Biochemist: The target is bacterial 2-amino-4-hydroxy-6-hydroxymethyldihydropteridine diphosphokinase: MAILSLSLGSNIDVDINIHSAVTALQEKFSDLRCSSVYESEAIGFVGDKFLNLVAVTNCEADLQYIVDYLKALEDALGRDRSQPRFSARPIDIDILAYGEVSGSACGISLPRAEITQNAFVLRPLAELLPDSVHCPDGLTYAELWENFDQSSQKLWRIDLDRQQRLTNSS

The starting minibinder is: QEEEEEEEDEEELEEERELYREFLRIFKEFDKAFDKGKGGGSSKSAEEFIKAFREMFKEYRKYLKRMRERRRRRRRR

The two are predicted to dock like this:
Amino acid sequence: MAILSLSLGSNIDVDINIHSAVTALQEKFSDLRCSSVYESEAIGFVGDKFLNLVAVTNCEADLQYIVDYLKALEDALGRDRSQPRFSARPIDIDILAYGEVSGSACGISLPRAEITQNAFVLRPLAELLPDSVHCPDGLTYAELWENFDQSSQKLWRIDLDRQQRLTNSS
Amino acid sequence: QEEEEEEEDEEELEEERELYREFLRIFKEFDKAFDKGKGGGSSKSAEEFIKAFREMFKEYRKYLKRMRERRRRRRRR
């Protein structure tokens, strides 16, 4: 049993794509916890504003199963692309960390470098797991966020009304 | 007038609940198909199952977009 930390991101039909991804992940992982949703400036992309959140859960599956499952889920959720492909990212689900896994495994490198590089990863991660330690530097996520140059990357918390309504109906 | 708006809101909420149940139904079939295919290895039939469920999610997302537009039009009235 290890903590699986995921980054979710979207910049097209974001209310639908994020809701669908969160709903599917909550059904797969019954103890899933999600951060607030954050809006950031588009970095290196042409398109709408990016929305991002982090989700965490306890998981027993091996890393290869998780990698394969999330890739299939991304494919299933992002199949209907009526928008120009080069200007949009419908849904990304990235593994940030998985327990004590360190280094290259299963075609990915964990913990992800983006944890210390991107406010849209670090802030929501620190929101959910403030006291958890980022093993490469021995600091907690809360300490990393406090030390982060927050003015360098603009980030805003937002509220998605649609997600609230649908979750209340279950 | 206000009574009609409440009835439309309740109908919209019930439609949202039904769409949510349908999404869960489709996802559970996706989840079962993924495990069946991965349990037997990465076979051609597993890829076909995943492709079929991607097309089902495509149709589900079309329904969600129509409901979002319908809700936005009602809120402006």

Structural biologist: All the structures and binding effects we discuss are computed predictions, not measurements.

Biochemist: What does p.Ile50Ala do to the binder?

Structural biologist: It comes out behind the starting design in the prediction. Ile50, in the second helix, only grazes target Ala72, and alanine makes no lasting contact. Binder Tyr60 gains packing on target His19, but binder Arg61 loses its hydrogen bond to the target's Leu77 backbone. Isoleucine's bulk may help position the binder's helices.

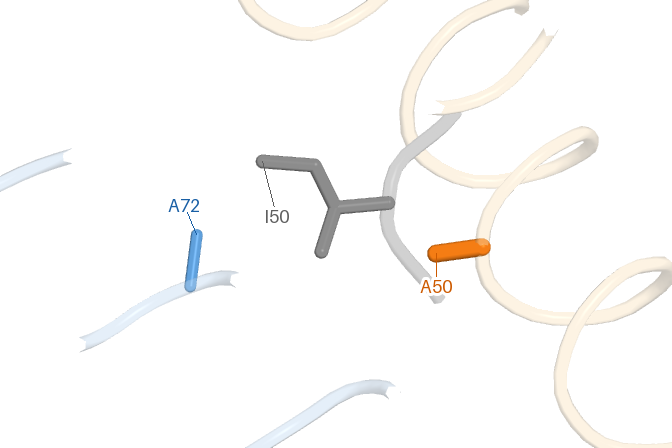
Binder p.Ile50Ala near target Ala72, with the old side chain gray, the new one orange and target residues blue. These views use one predicted model apiece and draw its polar contacts as dashes; the description keeps to bonds found in a majority of the models.

Biochemist: And p.Glu16Asp, in the first helix?

Structural biologist: That is predicted to weaken binding. Glu16 forms a salt bridge with target Arg165 and rests against Leu166, whereas aspartate merely brushes target Gln163. The charge is the same, but a side chain one carbon shorter apparently cannot reach the arginine.

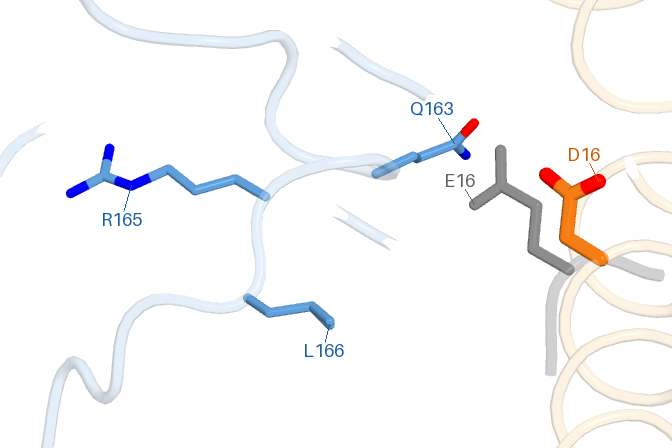
Binder p.Glu16Asp with target Gln163, Arg165 and Leu166.

Biochemist: What about p.Lys28Glu, further along that helix?

Structural biologist: It also falls behind in the prediction. The binder's Lys28 lightly touches target Glu27, so the substitution puts two negative charges together. The binder shifts, losing the hydrogen bond from its Arg61 to target Leu77 and the salt bridge from its Arg68 to target Asp13. Repulsion is the likely cause.

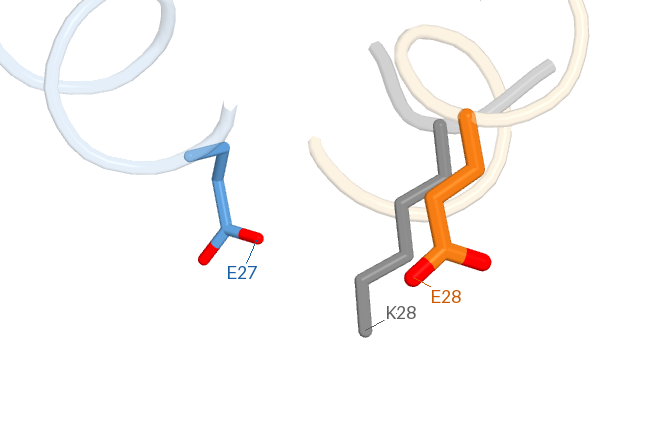
Binder p.Lys28Glu beside target Glu27.

Biochemist: And p.Lys28Arg at the same position?

Structural biologist: This variant comes out ahead in the prediction and becomes the best design so far. Arginine turns lysine's glancing contact with target Glu27 into a salt bridge. Both are positive, but arginine's longer reach and broad guanidinium group probably engage the carboxylate more readily.

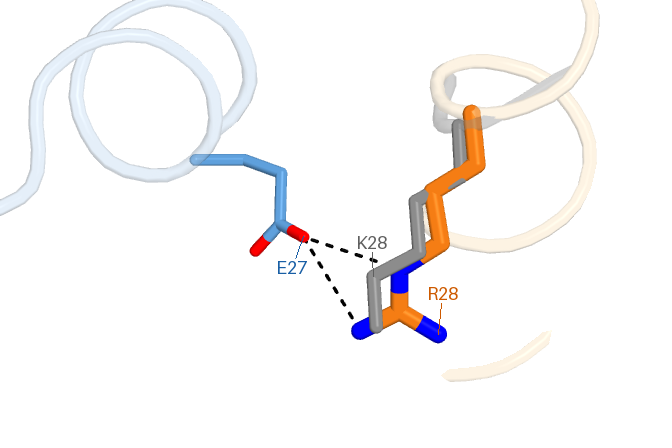
Binder p.Lys28Arg beside target Glu27.

Biochemist: With Arg28 in place, how does p.Glu16Gln/p.Arg61Leu fare?

Structural biologist: The pair is predicted to weaken binding and is dropped. Neutral Gln16 gives up the salt bridge to target Arg165 and only skims Gln163 and Thr167. In the second helix, Leu61 still packs against target Ile16, but its side chain cannot donate arginine's hydrogen bond to the Leu77 backbone. Either loss could be responsible.

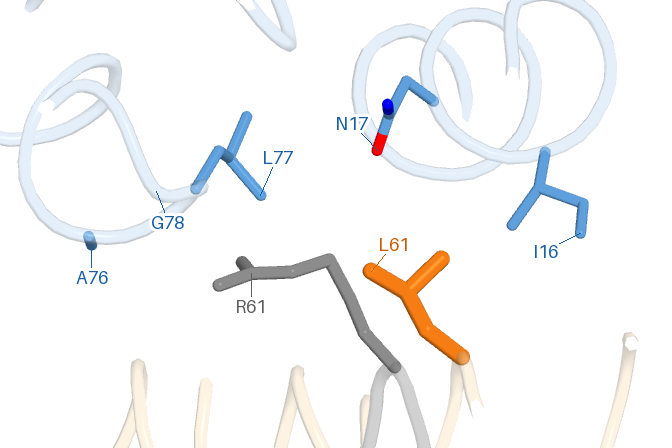
Binder p.Arg61Leu with target Ile16, Asn17, Ala76, Leu77 and Gly78.

Biochemist: What happens with p.Tyr20Asp/p.Lys38Tyr?

Structural biologist: Together they are predicted to strengthen binding, and both carry forward. In the first helix, position 20 trades packing on target Thr23 for a hydrogen bond to His19, while binder Leu24 picks up the Thr23 contact. In the loop, Lys38 lies against target Tyr65. Tyr38 packs against both Tyr65 and Asp68, and hydrogen-bonds to the former's backbone and to the latter. A ring with a hydroxyl seems suited to this partly polar patch, though the credit belongs to the pair.

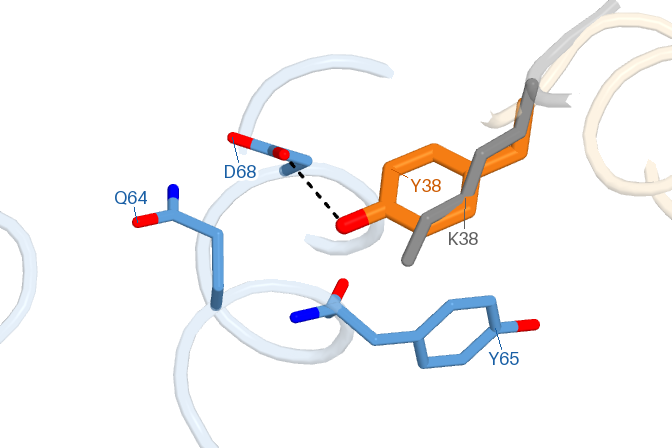
Binder p.Lys38Tyr with target Gln64, Tyr65 and Asp68.

Biochemist: Now p.Met56Phe, in the second helix?

Structural biologist: The prediction is essentially unchanged, so methionine stays. Neither side chain holds a contact with the target. Nearby, binder Phe53 settles against target Ala76 and Leu77 while binder Phe57 moves from target Ala76 to Ser20, which looks like an even exchange.

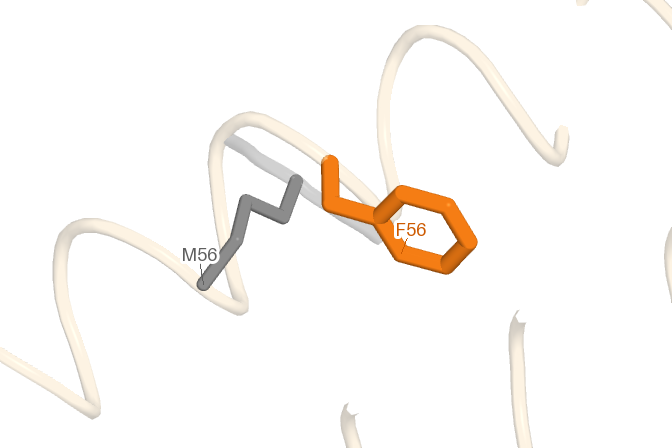
Binder p.Met56Phe, with no target residue close enough to be drawn.

Biochemist: How about p.Phe34Leu/p.Leu64Ile?

Structural biologist: That variant comes out far behind in the prediction. Phe34, in the first helix, spans target Tyr65, Asp68, Tyr69 and Ala72, while leucine reaches only Tyr69 and Ala72. Binder Tyr38 also loses its hold on target Asp68, and binder Phe30 leaves target Tyr69. Position 64 in the second helix packs on target Ile16 either way. I suspect the missing ring, but isoleucine is less comfortable in a helix than leucine and may contribute.

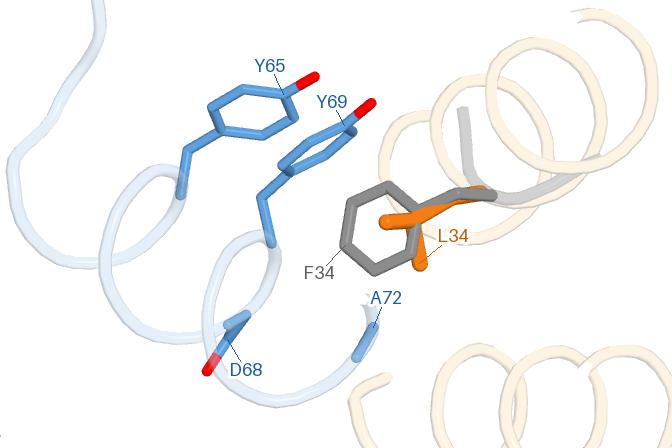
Binder p.Phe34Leu with target Tyr65, Asp68, Tyr69 and Ala72.

Biochemist: Does p.Arg75Lys, near the binder's C-terminus, matter?

Structural biologist: It leaves predicted binding about level and isn't kept. Arg75 hardly meets target Arg162, and lysine has no stable partner, so the position seems peripheral. Binder Tyr38 loses its hydrogen bond to target Asp68 here too, suggesting that this bond alone isn't decisive.

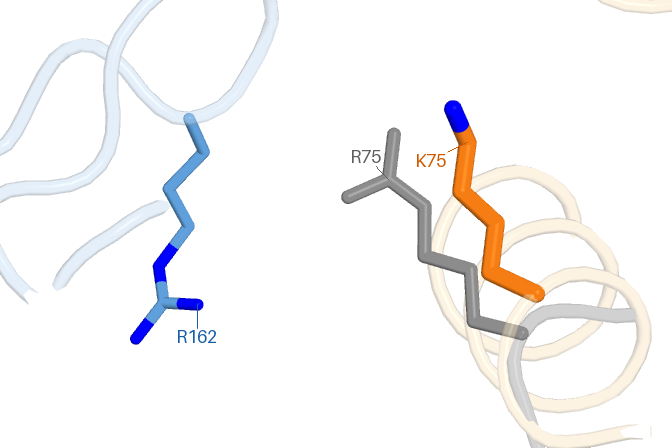
Binder p.Arg75Lys near target Arg162.

Biochemist: And p.Tyr60Phe/p.Arg72Asn, both in the second helix?

Structural biologist: Again the prediction barely moves, and neither is retained. Tyr60 just grazes target His19 and Ser20, and Arg72 grazes target Asp15. Their replacements make no persistent contacts, but in this pose there seems little to lose.

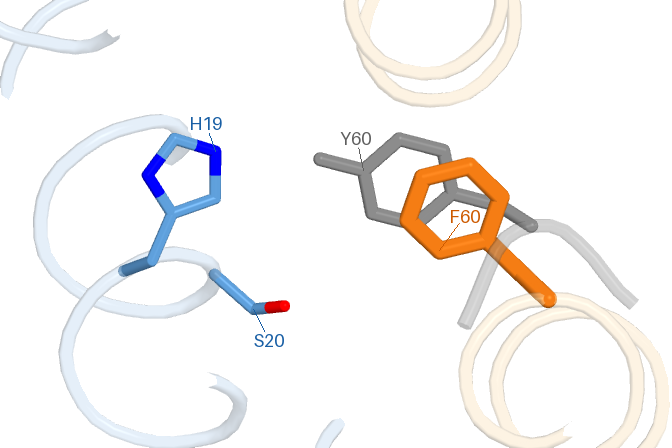
Binder p.Tyr60Phe with target His19 and Ser20.

Biochemist: What comes of p.Phe30Met/p.Tyr38Ala?

Structural biologist: Binding is predicted to weaken. Phe30, in the first helix, covers a largely hydrophobic patch formed by target Tyr69, Ala72, Leu73 and Ala76, whereas methionine only brushes Leu73 and Ala76. Ala38 gives up all of tyrosine's packing and hydrogen bonding with target Tyr65 and Asp68. Both sites lose contact, so I can't apportion the cost.

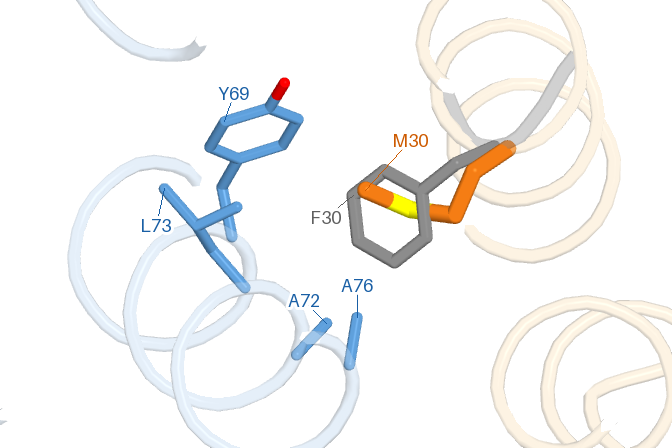
Binder p.Phe30Met with target Tyr69, Ala72, Leu73 and Ala76.

Biochemist: What about p.Phe30Leu by itself?

Structural biologist: It comes out behind the best design so far in the prediction. Leucine holds none of phenylalanine's contacts with that patch, and binder Phe23 loses target Leu77. This single substitution suggests that hydrophobicity isn't enough at position 30, where the ring's size and flat face seem to matter.

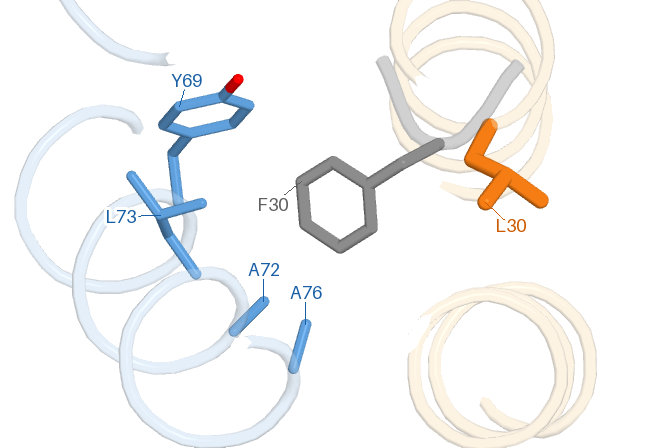
Binder p.Phe30Leu with target Tyr69, Ala72, Leu73 and Ala76.

Biochemist: And p.Phe27His, one helical turn away?

Structural biologist: The substitution is predicted to weaken binding. Phe27 nestles among target Ala24, Glu27, Lys28 and Leu73. Histidine keeps only Ala24 and adds a hydrogen bond to target Tyr69, while binder Asp31 loses its salt bridge to target Lys28. The new bond apparently doesn't repay putting a smaller, polar ring into a partly hydrophobic site.

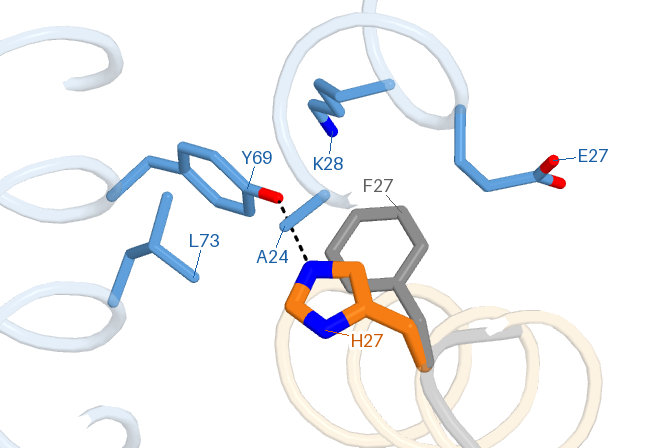
Binder p.Phe27His with target Ala24, Glu27, Lys28, Tyr69 and Leu73.

Biochemist: What does p.Phe57Lys do in the second helix?

Structural biologist: It comes out ahead in the prediction, giving a new best design so far. Phe57 packs on target Ala76 and Leu77, and lysine keeps only Ala76, so the local contacts don't explain the gain. However, the binder repositions. Its Phe27 and Asp31 now pack against target Tyr69, and its Asp35 forms a salt bridge with target Lys28. In exchange, binder Phe27 leaves target Lys28, and binder Arg54 loses target Asp75 and Ala76. The benefit may lie in this overall fit.

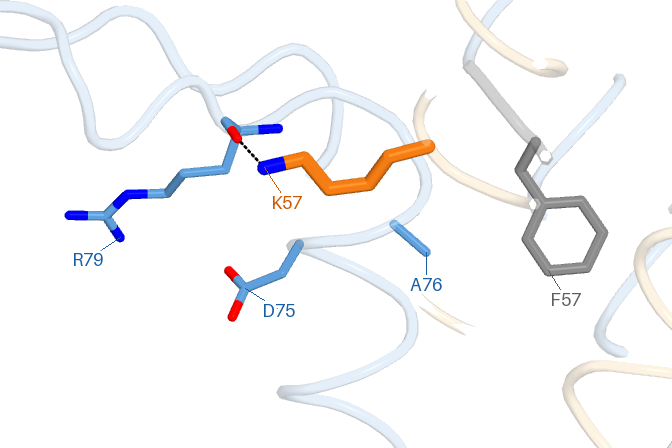
Binder p.Phe57Lys with target Asp75, Ala76 and Arg79, the old binder laid onto the new pose.

Biochemist: With Lys57 carried forward, how does p.Phe27Leu/p.Tyr60Asn compare?

Structural biologist: It is roughly level in the prediction and isn't adopted. Leu27 retains target Ala24 and Glu27 but loses Tyr69 and Leu73. Binder Tyr60 now hydrogen-bonds to target Asn17 and Ser20 and packs on Ser20 and Leu77; asparagine instead touches target Ile16 and hydrogen-bonds to Arg162. The pose moves, and binder Glu16 gains a salt bridge to that arginine. New contacts may offset the losses, so the ring at 27 isn't indispensable in this combination.

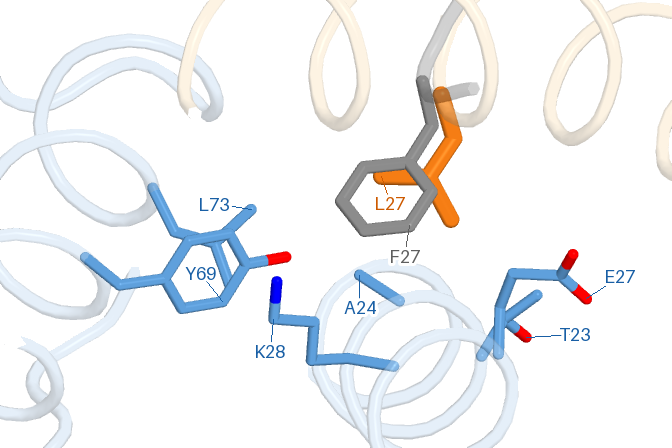
Binder p.Phe27Leu with target Thr23, Ala24, Glu27, Lys28, Tyr69 and Leu73.

Biochemist: And p.Met56Phe in this background?

Structural biologist: Predicted binding again stays about the same, so Met56 remains. It now rests on target Ala76, and phenylalanine extends that contact to Leu77. Meanwhile, binder Phe27 leaves target Tyr69, binder Arg28 stops packing on target Glu27, and binder Tyr60 loses its hydrogen bond to target Asn17. The local gain seems to be cancelled elsewhere.

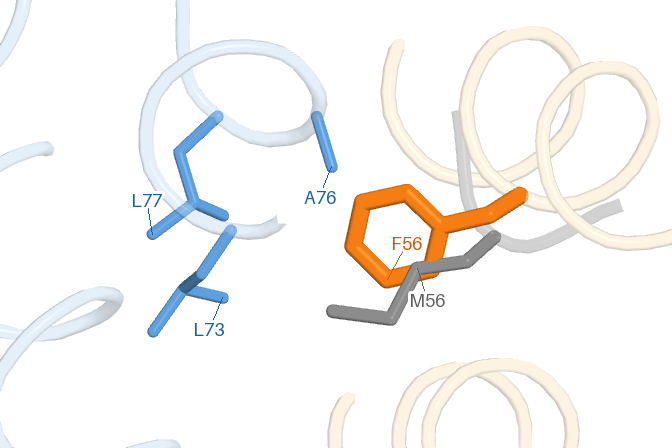
Binder p.Met56Phe with target Leu73, Ala76 and Leu77.

Biochemist: What about p.Asp35Glu/p.Arg61Gln?

Structural biologist: This pair is predicted to weaken binding greatly. Glu35, in the first helix, preserves aspartate's salt bridge to target Lys28 and its hydrogen bond and packing with Tyr65. Arg61 has no settled contact in the current pose, and glutamine only skims target Asp13 and Ile16. The binder shifts, gaining hydrogen bonds from its Lys57 but losing packing by its Phe27, Arg28 and Phe53. These contacts don't account well for so large a drop, and neither substitution can be singled out.

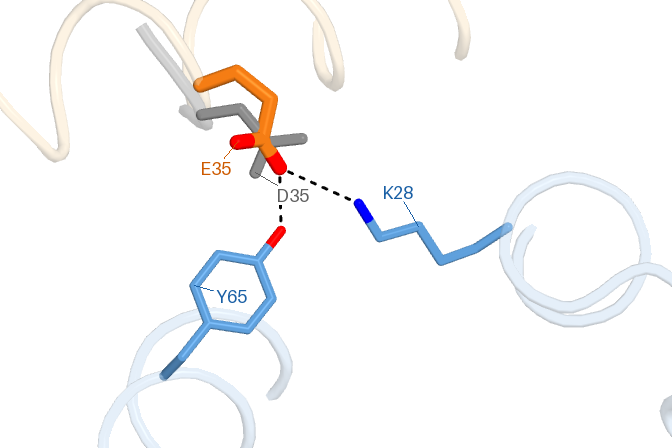
Binder p.Asp35Glu with target Lys28 and Tyr65.

Biochemist: And p.Leu24Gln, in the first helix?

Structural biologist: It falls behind in the prediction. Leu24 lies against target Thr23 and Glu27, and glutamine keeps only Glu27. The pose changes, with binder Phe23 coming off target Ser20, Thr23 and Ala24, and binder Phe27 moving onto target Ser20 and Thr23. Leucine's nonpolar side chain probably helps keep this helix in register.

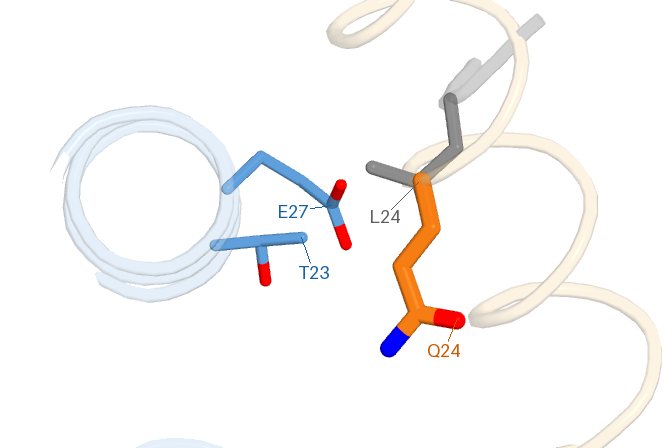
Binder p.Leu24Gln with target Thr23 and Glu27.

Biochemist: Which design is best overall?

Structural biologist: The one carrying p.Tyr20Asp/p.Lys28Arg/p.Lys38Tyr/p.Phe57Lys, which comes out far ahead of the start in the prediction and has a confidently modelled interface.

Its sequence is: QEEEEEEEDEEELEEERELDREFLRIFREFDKAFDKGYGGGSSKSAEEFIKAFREMKKEYRKYLKRMRERRRRRRRR

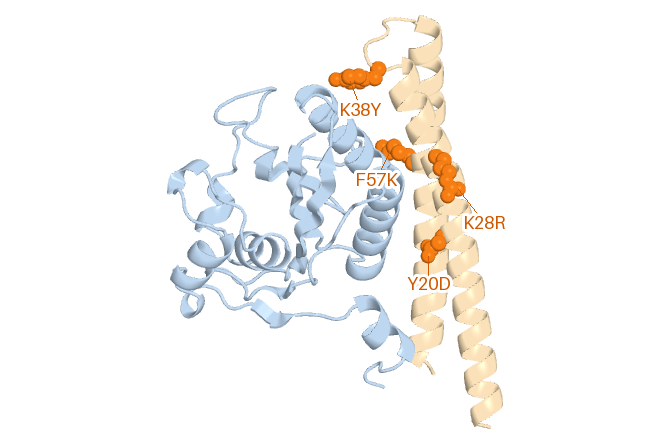
The whole final complex, with the target pale blue, the binder pale orange and side chains that differ from the start as orange spheres.

Biochemist: So what does this target want from a binder?

Structural biologist: The predictions favor a stripe of large hydrophobic side chains along the binder's first helix. Phe23, Leu24, Phe27, Phe30 and Phe34 cover the target's helical surface around Thr23, Ala24, Tyr69, Ala72 and Leu73. The case for a ring is clearest at binder position 30 and suggestive at 34, while 24 and 27 fare better with nonpolar side chains.

Around that stripe, the predictions favor complementary charges with the right reach: binder Glu16 for target Arg165, and binder Arg28 for target Glu27. Binder Asp31 and Asp35 pair with target Lys28. Binder Tyr38, against target Tyr65 and Asp68, and binder Asp20, by target His19, are favored as a pair. The second helix adds packing on target Ile16 and Ala76 and salt bridges to Asp13 and Asp15, with lysine preferred over phenylalanine at binder position 57.

The changes to avoid, by these predictions, are an acid facing target Glu27, a shorter acid at binder position 16, a smaller residue at 30 or 50, a polar one at 24 or 27, and the combination of Glu35 with Gln61. Extra bulk at binder position 56 brings no predicted gain.